Mutating a minibinder against the chaperone NapD

The target was NapD from Marinobacter, a chaperone for periplasmic nitrate reductase. The binding site lay across its beta strands, where hydrophobic side chains are bordered by glutamates, and extended onto a neighbouring helix and loops.

The target sequence, which may be one domain of the protein: MPDITDSPEVHIASFIVHFHNAQRDSLERFLKAEADLEVQPSDPPGDGRLVVVCEGPHQGHILDRMDAIEQVPGVLGCSLVYHEVMSAREAEQELISEVISG

The starting minibinder: EKRREKSSAFAKAVAFLKELVEAAGSDNPKIQELVEKIMEKATSKQLASLVALLVMSDDDGSIERILEILEQFLERIER

Modelled complex:
């Protein structure tokens, strides 16, 4: 087993989901039910594409979410666009800034 | 306390955005202004979404399309 005592990381990824428009509402409900996913508002409705942002503890989590989405009826596939890593400390600092300003 | 430093993931997203804009052939000062305003307000997750929006629309590649995406995005994060 790998040593995990002090390697807290937060992985941030965004990807494009391609889907049949007839399934948009059910797909969005699936995505919005997942706490680790954020759906970017679709500006060209009816385009059959959505942007999703995923946050997780490692790359495998990101890939598992993409696989799960690909199994949703009407989804044609997911294309990973962006993936970066930040420390949990950096992620916490972003949350604190939002709370103070809210 | 002052101004909080942005994460390294945030800095990398900014670099990626600048590369996308330069690949479109634009050193447009308005684009630079919008990117700076977005960087002041956006979280790393919001920037990740912006990068994907720009990639999704990249086949147009026009300065006008890039400006539209940036302006609409800035409006959303300011609300």
């Amino acid at each position: 087993m790998p040593d995990i005592t002090d390697s807290p990381e937060v992985h941030i990824a965004s990807f494009i989901v391609h889907f049949h428009n007839a399934q948009r509402d059910s797909l969005e409900r699936f995505l919005k039910a997942e706490a680790d996913l954020e759906v970017q508002p679709s500006d060209p409705p009816g385009d059959g594409r959505l942007v999703v942002v995923c946050e997780g503890p490692h790359q495998g989590h990101i890939l598992d979410r993409m696989d799960a989405i690909e199994q949703v009826p009407g989804v044609l596939g997911c294309s990973l666009v962006y993936h970066e890593v930040m420390s949990a400390r950096e992620a916490e600092q972003e949350l604190i800034s939002e709370v103070i300003s809210g | 306390e002052k101004r909080r430093e942005k994460s390294s993931a945030f800095a990398k997203a900014v670099a990626f955005l600048k590369e996308l804009v330069e690949a479109a052939g634009s050193d447009n000062p308005k684009i630079q202004e919008l990117v700076e305003k977005i960087m002041e307000k956006a979280t790393s997750k919001q920037l990740a979404s912006l990068v994907a929006l720009l990639v999704m629309s990249d086949d147009d590649g026009s300065i006008e399309r890039i400006l539209e995406i940036l302006e609409q995005f800035l409006e959303r994060i300011e609300r």

Every structure here, and every gain, loss or lack of change in binding, was computed rather than measured.

In the starting model, the binder's third helix lay along the strands, with Ala48, Ala52, Leu53, Val55 and Met56 covering the target surface around Ser14, Val51, Val81 and Tyr82. Binder Lys45 formed salt bridges to target Glu38 and Glu55, and binder Lys12, on the first helix, paired with target Glu84. Each round mutated the best design so far, the parent.

In round 1, K2P and V51I together favored predicted binding, and both were kept. Binder position 2, in a loop, had no lasting contact either way. On the third helix, Val51 had only grazed target Val81 and Tyr82, whereas isoleucine, one carbon larger, rested against Tyr82. Binder Phe16 also met that tyrosine, although binder Ala9 lost its backbone hydrogen bond to it. Better packing around the ring is a plausible cause, but neither mutation was tested alone.

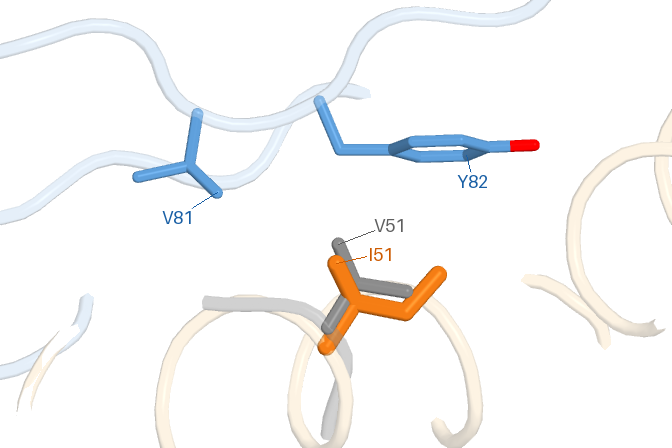
V51I beside target Val81 and Tyr82, with the old side chain gray, the new one orange and target residues blue. Dashes in these pictures mark polar contacts in a single prediction; the text follows the consensus of the predictions, so the two can differ.

When K12L, F16Y, A48Q and A52S went into the binder in round 2, predicted affinity fell sharply. No reliable complex emerged, so only the parent's contacts offer clues. Leucine could not keep the salt bridge to target Glu84, and two alanines lying against the strands became larger and polar, perhaps burying groups that needed hydrogen-bond partners.

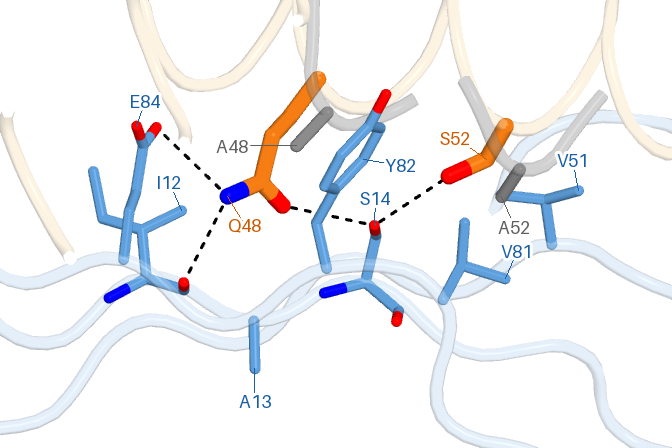
A48Q and A52S with target Ser14, Val51, Val81 and Tyr82.

Round 3, A48L with V55L, was expected to weaken binding greatly. Binder Ala48 had sat against target Tyr82, and binder Val55 against target Val81, but the variant could not be placed with confidence. Both positions stayed hydrophobic, which suggests a problem of shape.

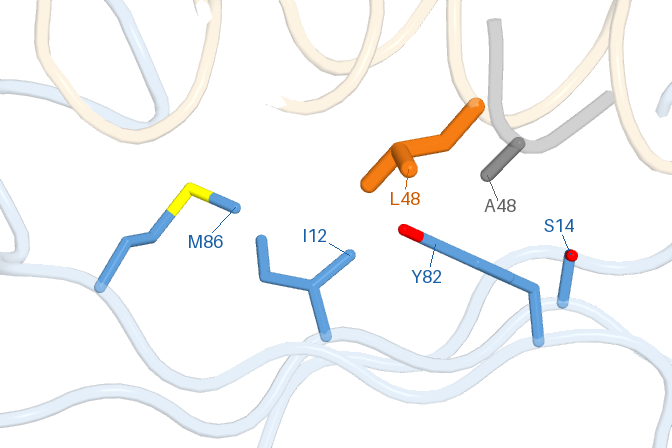
A48L with target Ile12, Ser14, Tyr82 and Met86.

In round 4, S49D on the third helix disfavored modelled binding. The aspartate kept serine's hydrogen bond to target Gln40 and added packing against Gln40 and Val53, while binder Ser7 lost its hydrogen bond to target Glu94. Stripping water from a carboxylate beside a valine probably cost more than the contact repaid.

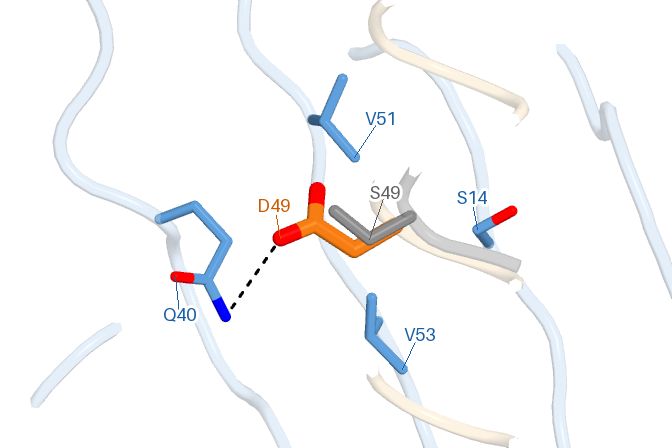
S49D with target Ser14, Gln40, Val51 and Val53.

With A9L in the first helix, in round 5, computed affinity fell. Alanine had touched target Glu84 and Met86, whereas leucine touched Tyr82 and Glu84. Binder Ser7 let go of target Glu90 and Glu94, and binder Ala13 lost a backbone hydrogen bond to target Tyr82, so the bulk may have displaced its neighbours.

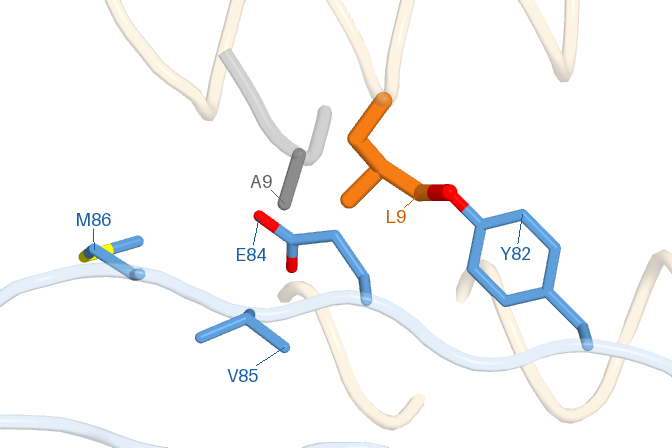
A9L with target Tyr82, Glu84, Val85 and Met86.

Round 6 combined S7A, K12L, K45R and R76M, and was predicted to weaken binding. The binder shifted, and its residues 7 and 12 lost their hold on the target's glutamates. Binder Arg45 bridged to target Glu55 but no longer to Glu38, while binder Met76 lay against target Gln40 and Pro41. The lost polar interactions could explain the decline, though no single mutation can be blamed.

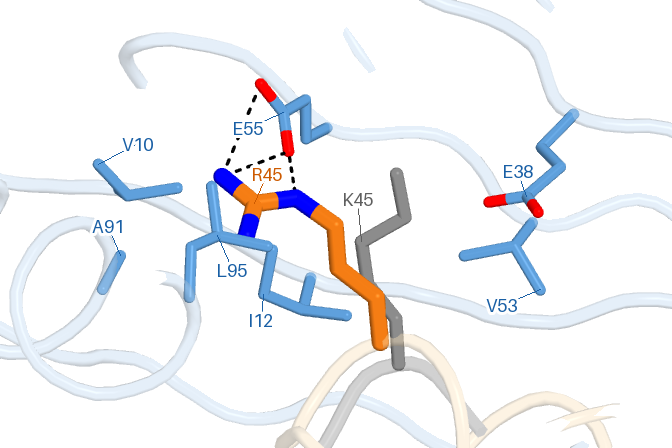
K45R with target Ile12, Glu38, Val53 and Glu55.

In round 7, S44I and V55L had a roughly neutral influence on predicted binding, and the parent stayed. Binder residue 44 traded hydrogen bonds to target Glu94 for packing against Met86, and binder Leu55 still met target Val81. This tolerance hints that A48L was the trouble in round 3.

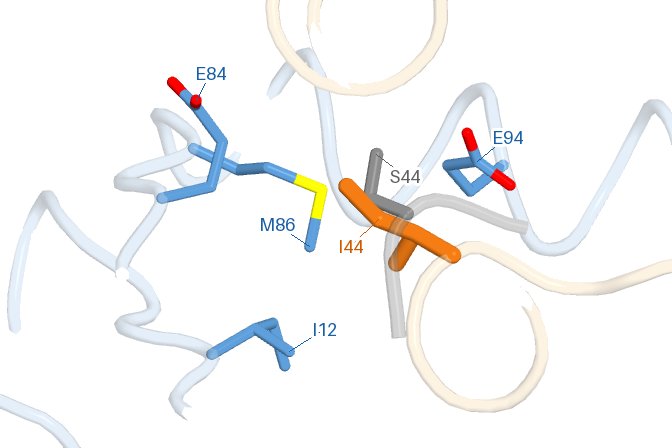
S44I with target Ile12, Glu84, Met86 and Glu94.

When round 8 introduced S7K and A52L, modelled affinity dropped steeply. There was no trustworthy bound structure. In the parent, binder Ser7 engaged target Glu90 and Glu94, and binder Ala52 fitted against target Val51 and Val81, where I suspect leucine had too little room.

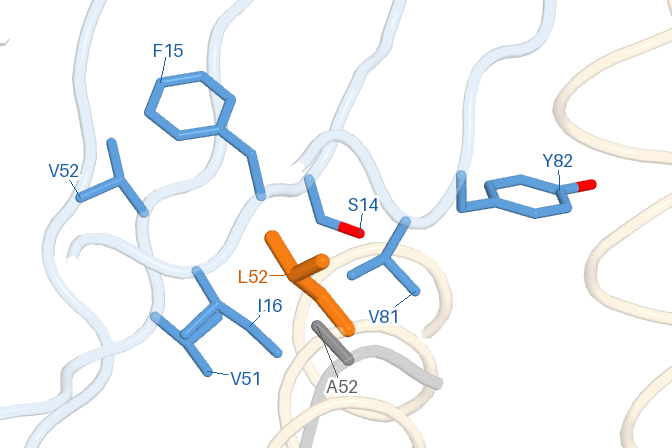
A52L laid onto the parent's pose, with target Ser14, Ile16, Val51 and Val81.

F16H, in round 9, was expected to leave binding about as it was, and was not kept. The smaller, more polar ring on the first helix only brushed target Tyr82, where phenylalanine had packed. Binder Ala9 regained its backbone hydrogen bond to that tyrosine, possibly compensating.

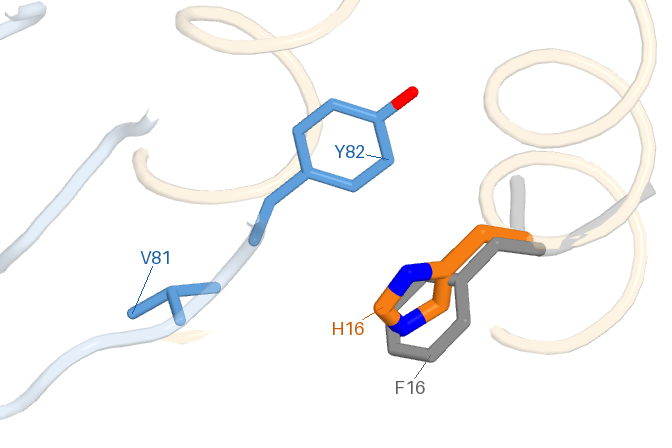
F16H with target Val81 and Tyr82.

In round 10, R4I, K45E, I51K and R76Y strongly disfavored predicted binding. The variant found no convincing placement. Glutamate at binder position 45 would face its former partners, target Glu38 and Glu55, with like charge, and lysine at 51 would put a charge into the packing around target Tyr82. Either could be costly, and neither can be separated from the more peripheral mutations.

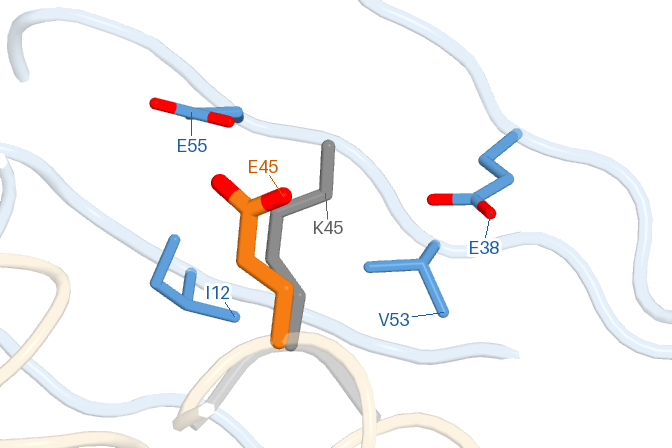
K45E laid onto the parent's pose, with target Ile12, Glu38, Val53 and Glu55.

With E5Y, K12R, I31V and E75R in round 11, computed affinity rose, and all four entered the parent. Of these binder positions, only 12 touched the target consistently. Arginine kept the salt bridge to target Glu84 and added a hydrogen bond to the backbone of Val85. Its broad guanidinium group can serve two partners, making it a likely but unproven contributor.

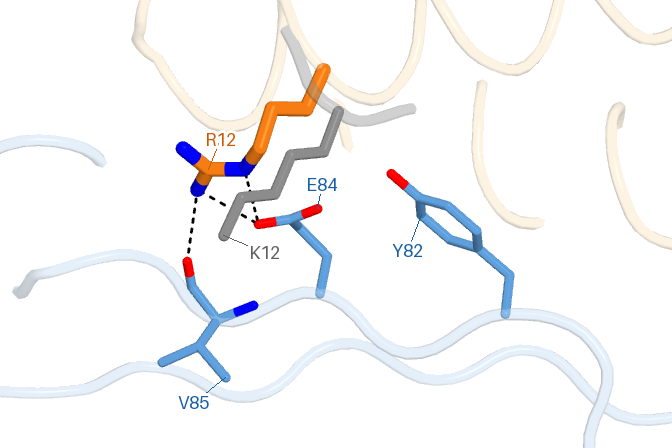
K12R with target Tyr82, Glu84 and Val85.

Round 12, I51L with R65A, was expected to weaken binding. Binder Leu51 still lay against target Tyr82, but alanine on the fourth helix could not reproduce arginine's hydrogen bond to the backbone of target Asp43. Binder Arg12 and Ala13 also lost hydrogen bonds, so the cost may have been spread across the interface.

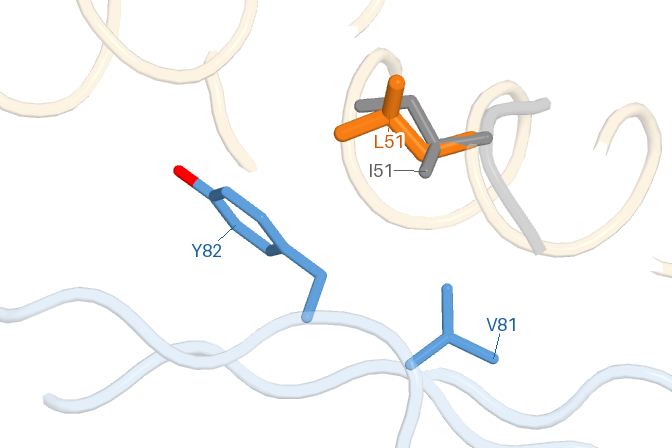
I51L with target Val81 and Tyr82.

In round 13, K45L and F73S disfavored modelled binding. Leucine preserved lysine's packing against target Ile12 and Val53 but gave up the salt bridges to Glu38 and Glu55, suggesting that the charge mattered. Binder Phe73 had scarcely reached the target, though replacing it might have affected the binder's own fold.

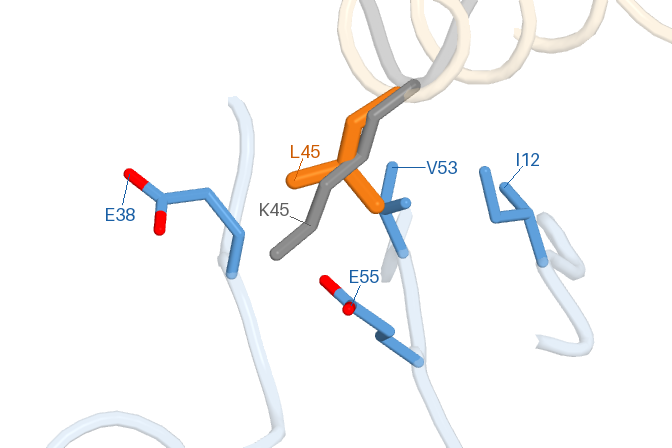
K45L with target Ile12, Glu38, Val53 and Glu55.

When F16L, K45E, S49T and L53W went in for round 14, predicted affinity fell a long way. No dependable complex was obtained. The charge reversal at binder position 45 was again a suspect, but tryptophan could also have crowded target Val51, as could threonine beside target Gln40.

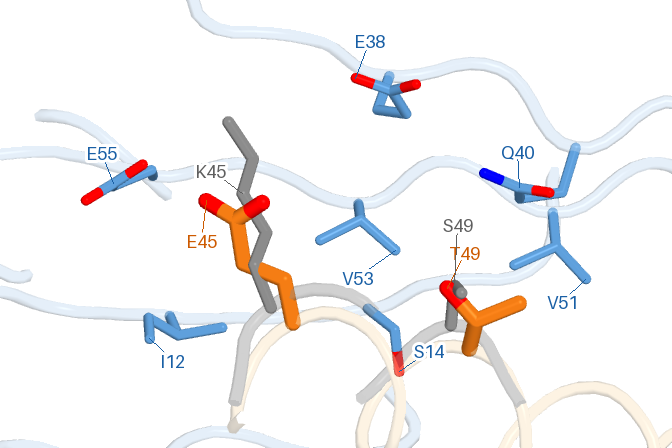
K45E and S49T with target Glu38, Gln40, Val53 and Glu55.

Round 15 brought S7K, S8K, S44R and M56T, and was predicted to weaken binding. The binder sat differently. Its residues 7 and 8 lost contact with target Glu90, while its Arg44 left target Glu94 and paired with Glu84. Binder Thr56 hydrogen-bonded to target Ser14 but lacked methionine's contacts with target Arg49. The new interactions apparently did not make up for the old arrangement.

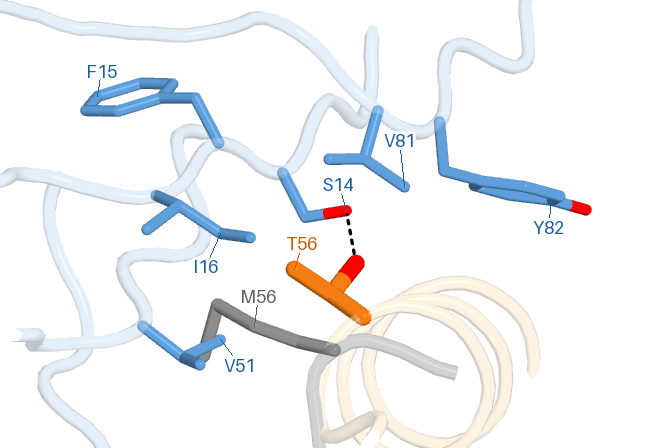
M56T, with the old binder laid onto the new pose, beside target Ser14, Ile16, Val51 and Val81.

In round 16, A52F alone strongly disfavored computed binding. A methyl group against target Val51 and Val81 became an aromatic ring, and the binder no longer docked convincingly. This was the cleanest evidence that the middle of the third helix passed too close to the strands to carry a large residue at this position.

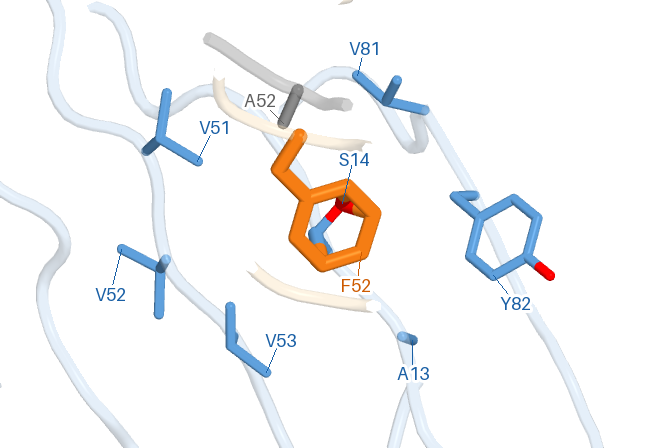
A52F with target Ser14, Val51, Val81 and Tyr82.

With S49A in round 17, predicted affinity rose, and the mutation was kept. Alanine rested against target Gln40 just as serine had, so the contacts do not explain the gain. Alanine does favor helices and is easier to bury, which would also fit the poorer result with aspartate.

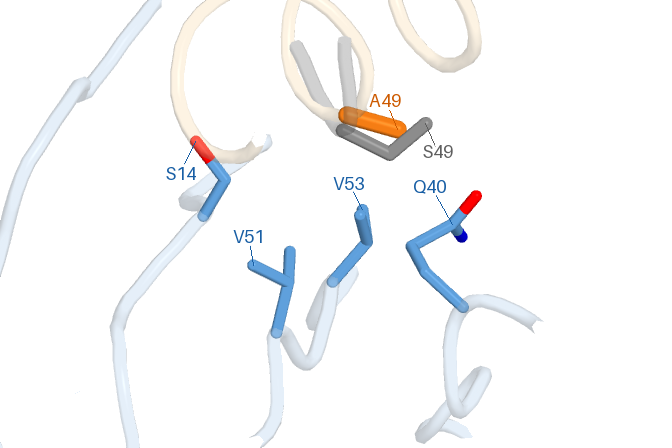
S49A with target Ser14, Gln40, Val51 and Val53.

Round 18 paired A48I with A52G, was expected to improve binding, and was carried forward. Binder Ile48 kept the backbone hydrogen bond to target Ser14 and extended its packing from Tyr82 to Ile12, Ala13, Ser14 and Glu84. Binder Gly52 only skimmed the strands, and binder Arg12 gained a backbone hydrogen bond to target Tyr82. Glycine may have let the helix accommodate a larger residue at 48, or isoleucine's branching may have suited the site better than leucine's. Neither mutation was tried alone.

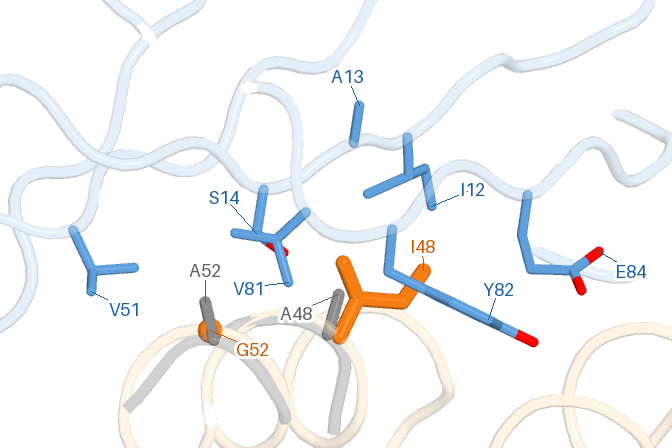
A48I and A52G with target Ile12, Ser14, Val51, Val81 and Tyr82.

That variant was the best overall, with a confidently modelled interface and far better predicted binding than the start. It carried K2P, E5Y, K12R, I31V, A48I, S49A, V51I, A52G and E75R.

Its sequence: EPRRYKSSAFARAVAFLKELVEAAGSDNPKVQELVEKIMEKATSKQLIALIGLLVMSDDDGSIERILEILEQFLRRIER

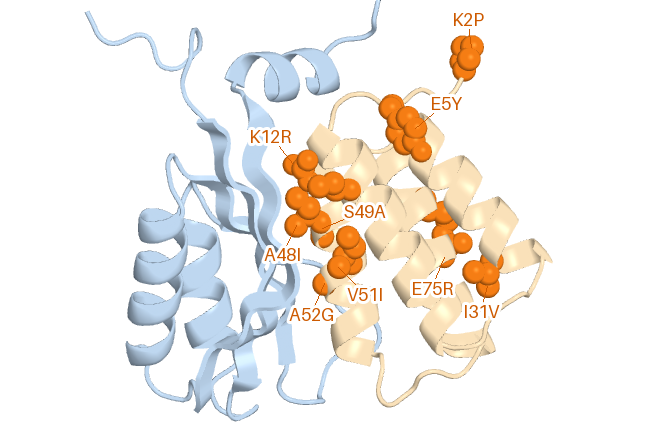
The whole final complex, with the target pale blue, the binder pale orange and side chains that differ from the start as orange spheres.

For this target, the predictions favored a closely fitted hydrophobic helix across the strands. Binder Ile48 and Ile51, helped by the more tolerant Phe16, surrounded target Tyr82, while binder Leu53, Val55 and Met56 covered target Val51, Val81 and Ile16. Between them, small residues did best: alanine at binder position 49, and alanine or, alongside Ile48, glycine at 52. Around the rim, the predictions favored positive side chains, with binder Lys45 against target Glu38 and Glu55, binder Arg12 against target Glu84, and probably binder Arg65 reaching the backbone of target Asp43. They argued most clearly against bulk at binder positions 52 and 9 and aspartate at 49 and, from combined mutations only, against removing or reversing the charge at 45.